Researcher: Which surface of the target does this minibinder cover? The target is an ISL3 family transposase from Streptomyces, possibly just one domain of it.

Target sequence: MLLPHLSGVVVELVERSVGGITMHARVRAADALCPHCRSASGRVHGRYLRRLSDAAISGTRVVIELLIRRFRCLNAACAAVTFAEQVTGLTSPHARYTPLMRGTLTSIALALAGRAGGRLAVALGVPVAKDTLLRLLRAFPEEPAGQVRVLGVDDFALRKGDSYATILVDLERRRPIDVLPGRDAEPLAAWLRDHPEVEVICRDRAGVYVEGARTGAPQAVQVADAWHLWKTSARRSRRRSAPITPACGPCSRKCRHPNPPTRPLMTQAR

Starting binder: NNGERFENEFLQLYRYFPAFADEDRARIEQEFIDMMRARGFDPYADFDDPEMQEAMLDFWRKMIRRLNAK

The two are predicted to dock like this:
């Protein structure tokens, strides 16, 4: 199969124009499953065209014009009444890019944010706005949760004095990863067995976390210092030190009047 | 244990979410209240209900995903 991501559709016409390649396609399956109740339906309620940007072919822009059927849900108890079909691996609600194209744009956004990424996308035959690339970057997780080397473990109250839970933090990336019920050894041990890459566990002195870490990750070094978790405020402190004194004015070779352009700060709306 | 534990401060976990400023706490608290009410819970009632406790954890899992998706 030349284009395996299109296996769920029938391409009926391929046309080329000055704007690129347009593939006219329809969905191969005769029926669809209602996304609400999972009942199958073959009863077409309507049709509409959907345009998806796909990965370029030999540097040429590709658009898939896909004929989507809207089906009537045959389950009389279902509140959906009608639904649009989706093609696994090709469509999702409201998406304008195929998963293949979204993957390409995400890779561009990770490597070259903003305008530089936009220029590369144009050269690859898929012009996108820089704000689109920035939105993809913001939506992309920096690293899968299964890549945690240095784990922080701490408890927190669901109700103070009564019920508690556990938060897990990636201390290298300063990101929360998961929450576990209670402050018990077994939930932590189970989580650690699914994450054998963990090399260091920072936790408080609570004996249940000691036991959970020993049981779930005997290979990991335990550090009894949870204070590192509280230093996650590094994002708040990453703002540049606000200068108390203003920068020197431009254009003077010998700037001797550090004029504090103290703007009135804090309009504190009461 | 010398971790910072705040009375009635279920939402103090926002300290692990550096994208949230302190002023966002009221919005996060309201979102929590709305989510609990939508599930049929009184967010000011007894937290002993295991189903409510699970919903509270699901709230934080959702917040974690939202933050990590940037």
């Amino acid at each position: 199969m030349l284009l395996p991501h299109l296996s769920g559709v029938v391409v009926e016409l391929v046309e080329r124009s000055v704007g690129g390649i347009t593939m006219h396609a329809r969905v191969r399956a005769a029926d669809a499953l209602c996304p609400h109740c999972r009942s199958a339906s073959g009863r077409v309620h309507g049709r509409y065209l959907r345009r998806l940007s796909d990965a370029a072919i030999s540097g040429t822009r590709v658009v898939i014009e896909l004929l989507i059927r809207r089906f009537r849900c045959l389950n009389a108890a279902c509140a959906a009444v009608t639904f649009a079909e989706q093609v696994t691996g090709l469509t999702s609600p409201h998406a304008r890019y195929t998963p293949l194209m979204r993957g390409t744009l995400t890779s561009i956004a990770l490597a070259l944010a903003g305008r530089a990424g936009g220029r590369l996308a144009v050269a690859l035959g898929v012009p996108v706005a820089k704000d689109t690339l920035l939105r993809l970057l913001r939506a992309f997780p920096e690293e899968p949760a299964g890549q945690v080397r240095v784990l922080g473990v701490d408890d927190f109250a669901l109700r103070k004095g009564d019920s508690y839970a556990t938060i897990l933090v990636d201390l290298e990336r300063r990101r929360p990863i998961d929450v576990l019920p209670g402050r018990d050894a077994e939930p932590l041990a189970a989580w650690l067995r699914d994450h054998p890459e963990v090399e260091v566990i920072c936790r408080d002195r609570a004996g249940v976390y000691v036991e959970g870490a020993r049981t779930g990750a005997p290979q990991a070094v335990q550090v009894a210092d949870a204070w590192h978790l509280w230093k996650t405020s590094a994002r708040r402190s990453r703002r540049r030190s606000a200068p108390i004194t203003p920068a020197c004015g431009p254009c003077s070779r010998k700037c001797r009047h550090p004029n504090p352009p103290t703007r009135p700060l804090m309009t504190q709306a009461r | 244990n010398n971790g910072e534990r705040f009375e009635n401060e279920f939402l103090q976990l926002y300290r692990y979410f550096p994208a949230f400023a302190d002023e966002d706490r009221a919005r996060i608290e309201q979102e929590f209240i709305d989510m609990m009410r939508a599930r049929g819970f009184d967010p000011y009632a007894d937290f002993d209900d295991p189903e409510m406790q699970e919903a509270m954890l699901d709230f934080w899992r959702k917040m974690i995903r939202r933050l990590n998706a940037k």

Modeller: It covers a patch of strands where the target's hydrophobic F156, L158, I167 and V179 lie among charged residues such as D154, R159 and D178. Binder helices 1 and 3 make most of the contact. Every structure and binding effect here is a model's prediction, presumably reasonable but unmeasured.

Researcher: With the start as the parent sequence, what does E4→I/F20→W/A69→Q do?

Modeller: E4 in helix 1 and the loop residues F20 and A69 have no consistent target contact. Predicted binding is essentially unchanged. The binder shifts, but the replacements find no steady partners either.

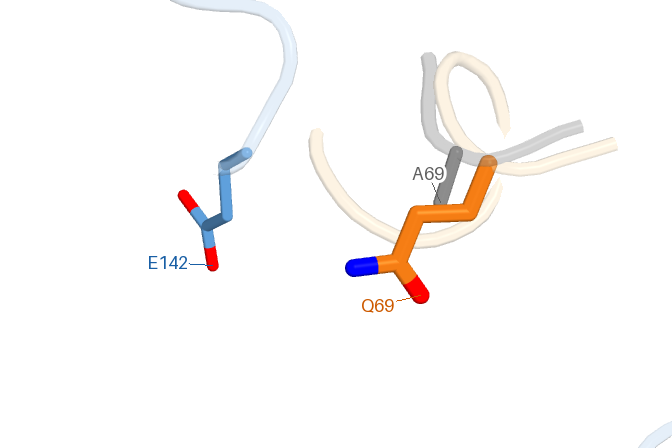
A69→Q near target E142, with the old side chain gray, the new one orange and the target blue. Throughout, dashed lines are the polar contacts of just the one model drawn; the text counts only contacts that most of the models share.

Researcher: And D46→L/R61→V/I64→K?

Modeller: Loop residue D46 has no steady partner. In helix 3, R61 forms a salt bridge with target D178 and hydrogen-bonds to the V179 backbone, while I64 rests on target P176, I177 and D178. Predicted affinity falls sharply. No reliable placement emerges, but losing the bridge and putting charge into a packed site are plausible causes.

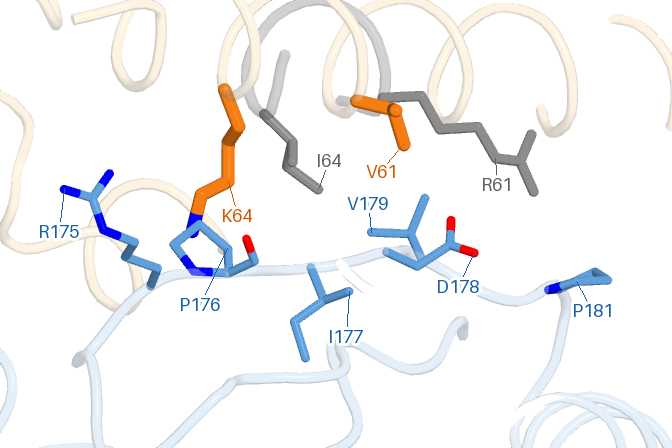
R61→V and I64→K overlaid on the parent complex, by target P176, D178 and V179.

Researcher: What about L13→E/F20→E?

Modeller: L13, in helix 1, lies against target F156 and I167, while F20 holds nothing. The modelled interaction gets weaker. The binding position is uncertain, though a carboxylate probably suits that hydrophobic patch poorly.

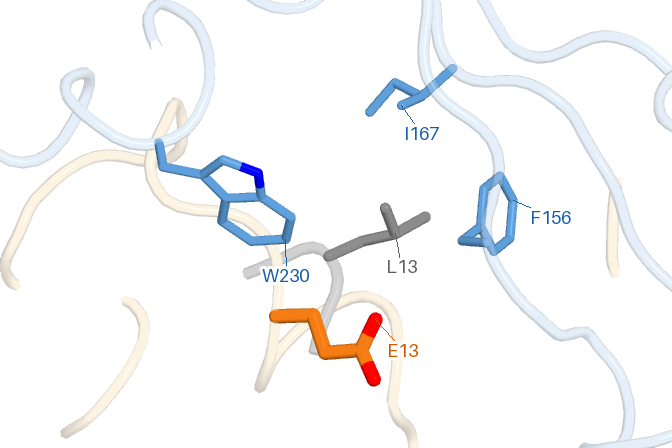
L13→E overlaid on the parent complex, by target F156, I167 and W230.

Researcher: How does W60→V/R61→W/N68→L fare?

Modeller: All sit in helix 3: W60 covers target V179, R61 pairs with target D178, and N68 hydrogen-bonds to the target's P176 backbone. Predicted binding is greatly reduced, with no trustworthy arrangement. Lost polar bonds may contribute, but the edits cannot be separated.

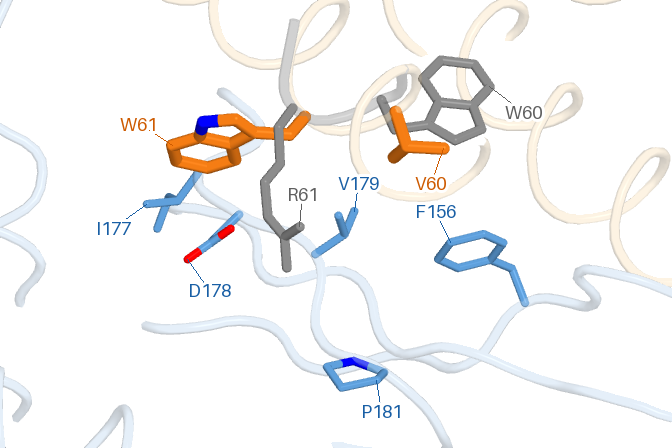
W60→V and R61→W overlaid on the parent complex, by target F156, D178 and V179.

Researcher: What happens with L13→F/K70→R?

Modeller: L13 touches target F156 and I167, and the terminal K70 sits near the similarly charged target R175. Predicted affinity is lower. The new contacts are unclear; the larger ring may fit poorly among its present neighbours, and arginine keeps the positive charge.

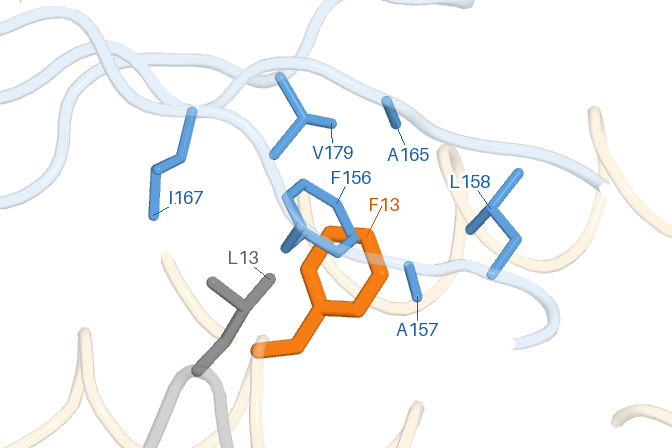
L13→F overlaid on the parent complex, by target F156, L158 and I167.

Researcher: And N2→W/E7→W/N68→F?

Modeller: N2 and E7, near the binder's amino terminus, lack stable contacts, whereas N68 bonds to the target's P176 backbone. Predicted affinity falls. The binder cannot be placed confidently, so phenylalanine's inability to make that bond is only a possible reason.

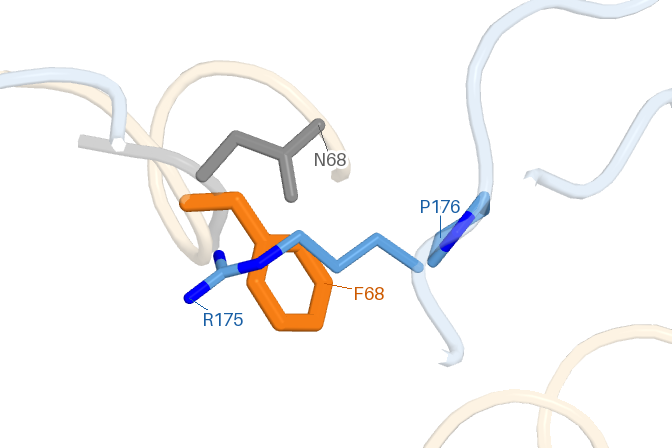
N68→F overlaid on the parent complex, by target R175 and P176.

Researcher: What does F47→D do alone?

Modeller: F47 leans on target R159 from a loop. Predicted binding stays about level. The aspartate only grazes R159, but binder A45 and M56 now reach that arginine, perhaps compensating.

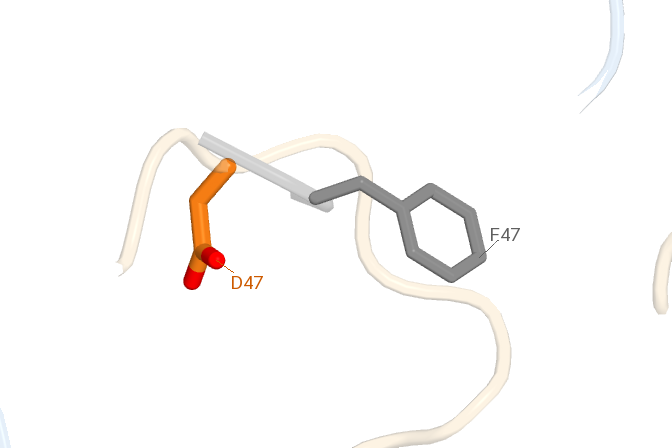
F47→D, with no target residue close enough to draw.

Researcher: How about E9→F/W60→M/K70→R?

Modeller: E9, in helix 1, has no regular partner, W60 lies on target V179, and K70 is near target R175. Predicted affinity rises greatly, and this becomes the parent sequence. The binder sits differently: F9 meets target F156, M60 spans F156 and V179, and R70 has no lasting contact. An added ring and a flexible methionine may cover the hydrophobic patch better, although no single edit can take the credit.

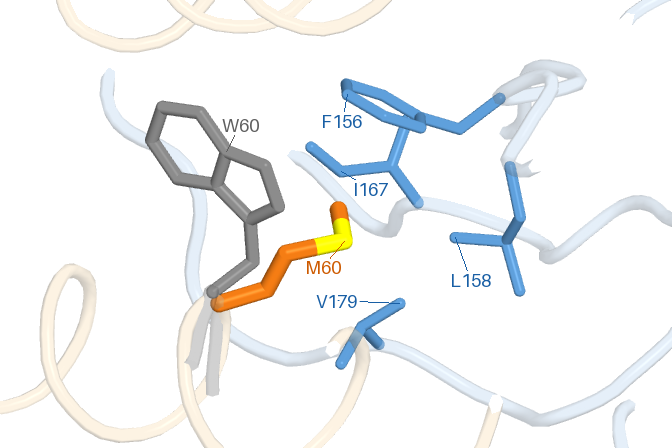
W60→M with target F156, L158, I167 and V179.

Researcher: On that parent sequence, what does N68→T do?

Modeller: N68 now only brushes target R175 and P176. The modelled interaction is about as strong as before. Threonine stays peripheral, and new contacts from binder K62 and R65 around target L110 bring no evident benefit.

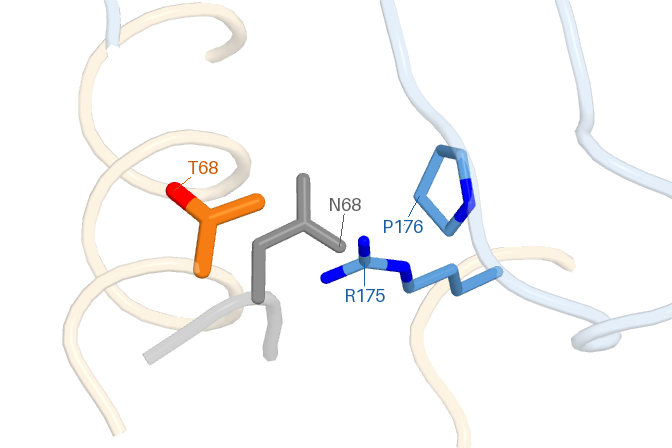
N68→T beside target R175 and P176.

Researcher: And L13→F in this background?

Modeller: L13 here rests against target F156. Predicted binding is improved, so the edit joins the parent sequence. F13 itself hardly reaches F156, but binder F47 gains contact with target R159, and binder I64 with target V179, suggesting an indirect effect. The earlier F13 design also carries R70, so the ring's value seems to depend on F9, M60 or both.

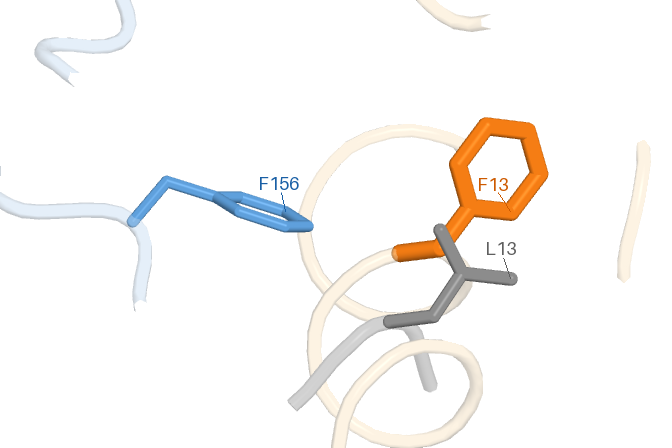
L13→F beside target F156.

Researcher: What comes of E31→F?

Modeller: E31, in helix 2, skims target A111, L112 and A113. The modelled interaction gets much weaker. F31 finds no stable partner, and at target V179, binder I64 loses contact while R61 gains a backbone hydrogen bond. These small changes do not explain so large a loss.

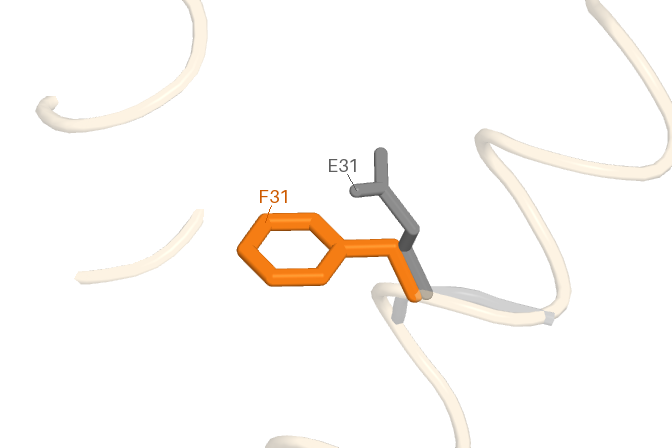
E31→F, with no target residue near enough to show.

Researcher: And M35→L?

Modeller: Also in helix 2, M35 lightly touches target A113 and L134. Predicted affinity holds steady. Leucine settles against L134, apparently an even trade between hydrophobic side chains.

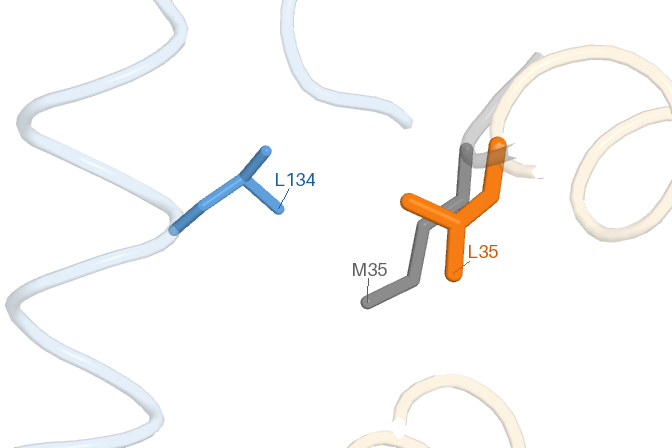
M35→L beside target L134.

Researcher: What about reversing a charge with R15→E?

Modeller: R15, in helix 1, grazes target W230 and R253. There is little change in predicted binding. Glutamate makes only glancing contacts, including target K231 and R235, probably too loose for the opposite charges to matter.

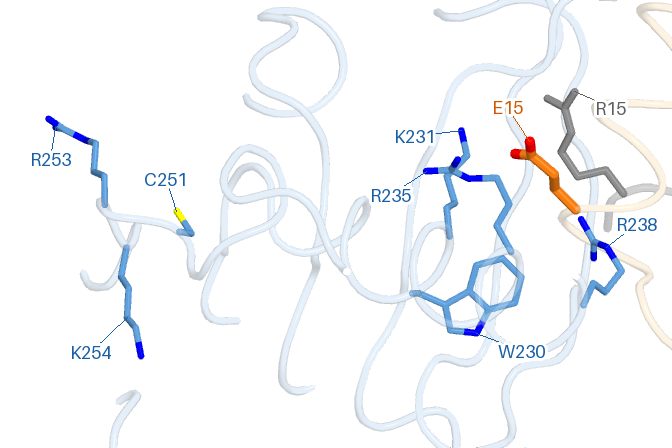
R15→E among target W230, K231, R235 and R253.

Researcher: How does P18→D fare?

Modeller: P18 is a loop residue without a steady target contact. Predicted affinity is about the same. Aspartate forms a salt bridge with target R235, but binder Q53 loses its hydrogen bond to target S163, which may offset it.

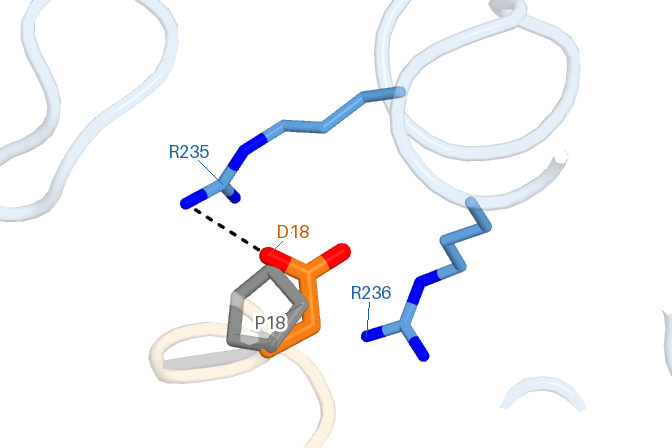
P18→D near target R235 and R236.

Researcher: And R5→D/Q12→E?

Modeller: Both are in helix 1. R5 sits near another positive charge, target R159, while Q12 contacts target F156 and A157 and hydrogen-bonds to the A157 backbone. Predicted affinity is higher, making this the parent sequence. D5 forms a salt bridge with R159, E12 keeps glutamine's contacts, and binder N8 and D48 reach target K160 and R159, respectively. Turning repulsion into attraction is a likely reason, though neither edit appears alone.

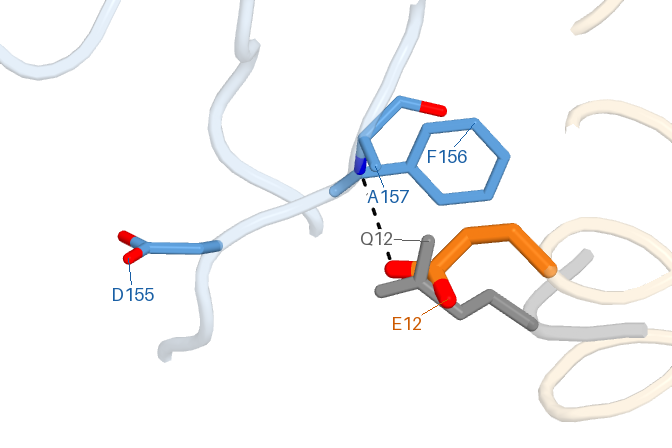
Q12→E with target D155, F156 and A157.

Researcher: What does L11→F/E54→N do?

Modeller: Neither L11 in helix 1 nor E54 in helix 3 consistently meets the target. Predicted binding is effectively unchanged, probably because the replacements also stay out of the interface.

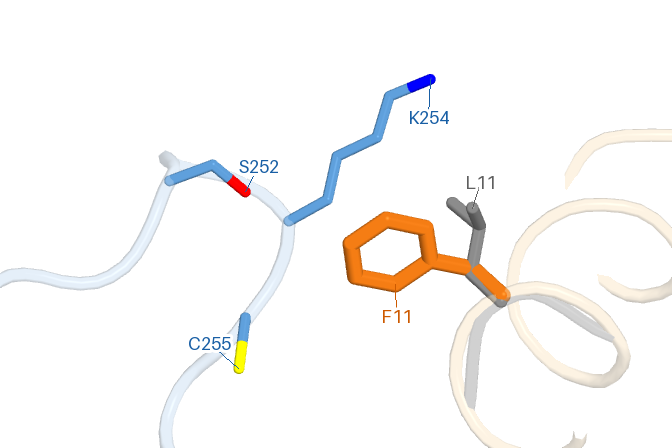
L11→F with target S252, K254 and C255.

Researcher: And E7→D/R39→K?

Modeller: E7 in helix 1 and R39 in helix 2 have no settled target partners. The modelled interaction keeps roughly its strength. Both edits preserve charge and add no contact, which may be why.

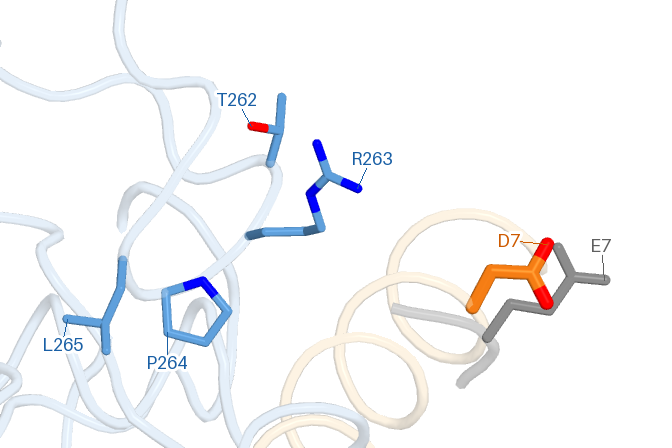
E7→D with target T262, R263, P264 and L265.

Researcher: Which design comes out best overall?

Modeller: The one carrying R5→D/E9→F/Q12→E/L13→F/W60→M/K70→R. Its predicted affinity is far higher than the start's, and its interface is modelled with confidence.

Final binder: NNGEDFENFFLEFYRYFPAFADEDRARIEQEFIDMMRARGFDPYADFDDPEMQEAMLDFMRKMIRRLNAR

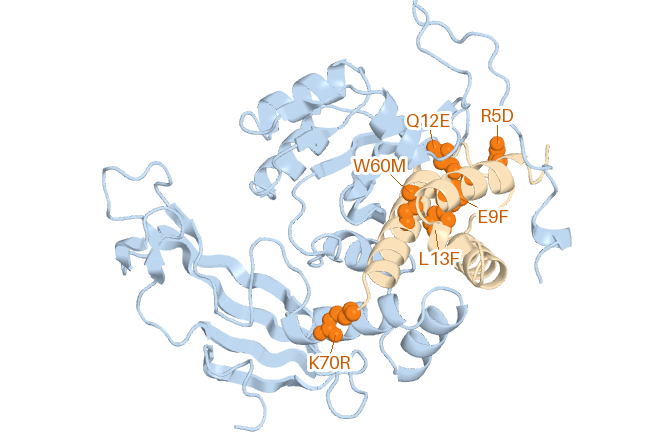
The whole final complex, with the target pale blue, the binder pale orange and side chains that differ from the start as orange spheres.

Researcher: What does this target want from a binder?

Modeller: The predictions favor hydrophobic cover over target F156, L158 and V179, supplied by an aromatic F9 and the nonpolar M56, L57 and M60. Phenylalanine at binder position 13 is favored once F9 and M60 are present. Further along, binder F17, I64 and L67 provide nonpolar contact with target P176.

Around that core, they favor matched polar groups: an acid at position 5 facing target R159, and hydrogen bonds from binder Y16 to target D154, E12 to the target's A157 backbone, R61 to its V179 backbone, and R65 to its L137 and F140 backbones.

They disfavor phenylalanine at binder position 31. They also disfavor designs that put charge at 13 or 64, replace R61 with a hydrophobic residue, or place a large hydrophobic residue at 68, although those warnings come from combined edits. Adding an isolated contact at the rim, even a salt bridge, may leave predicted binding where it is.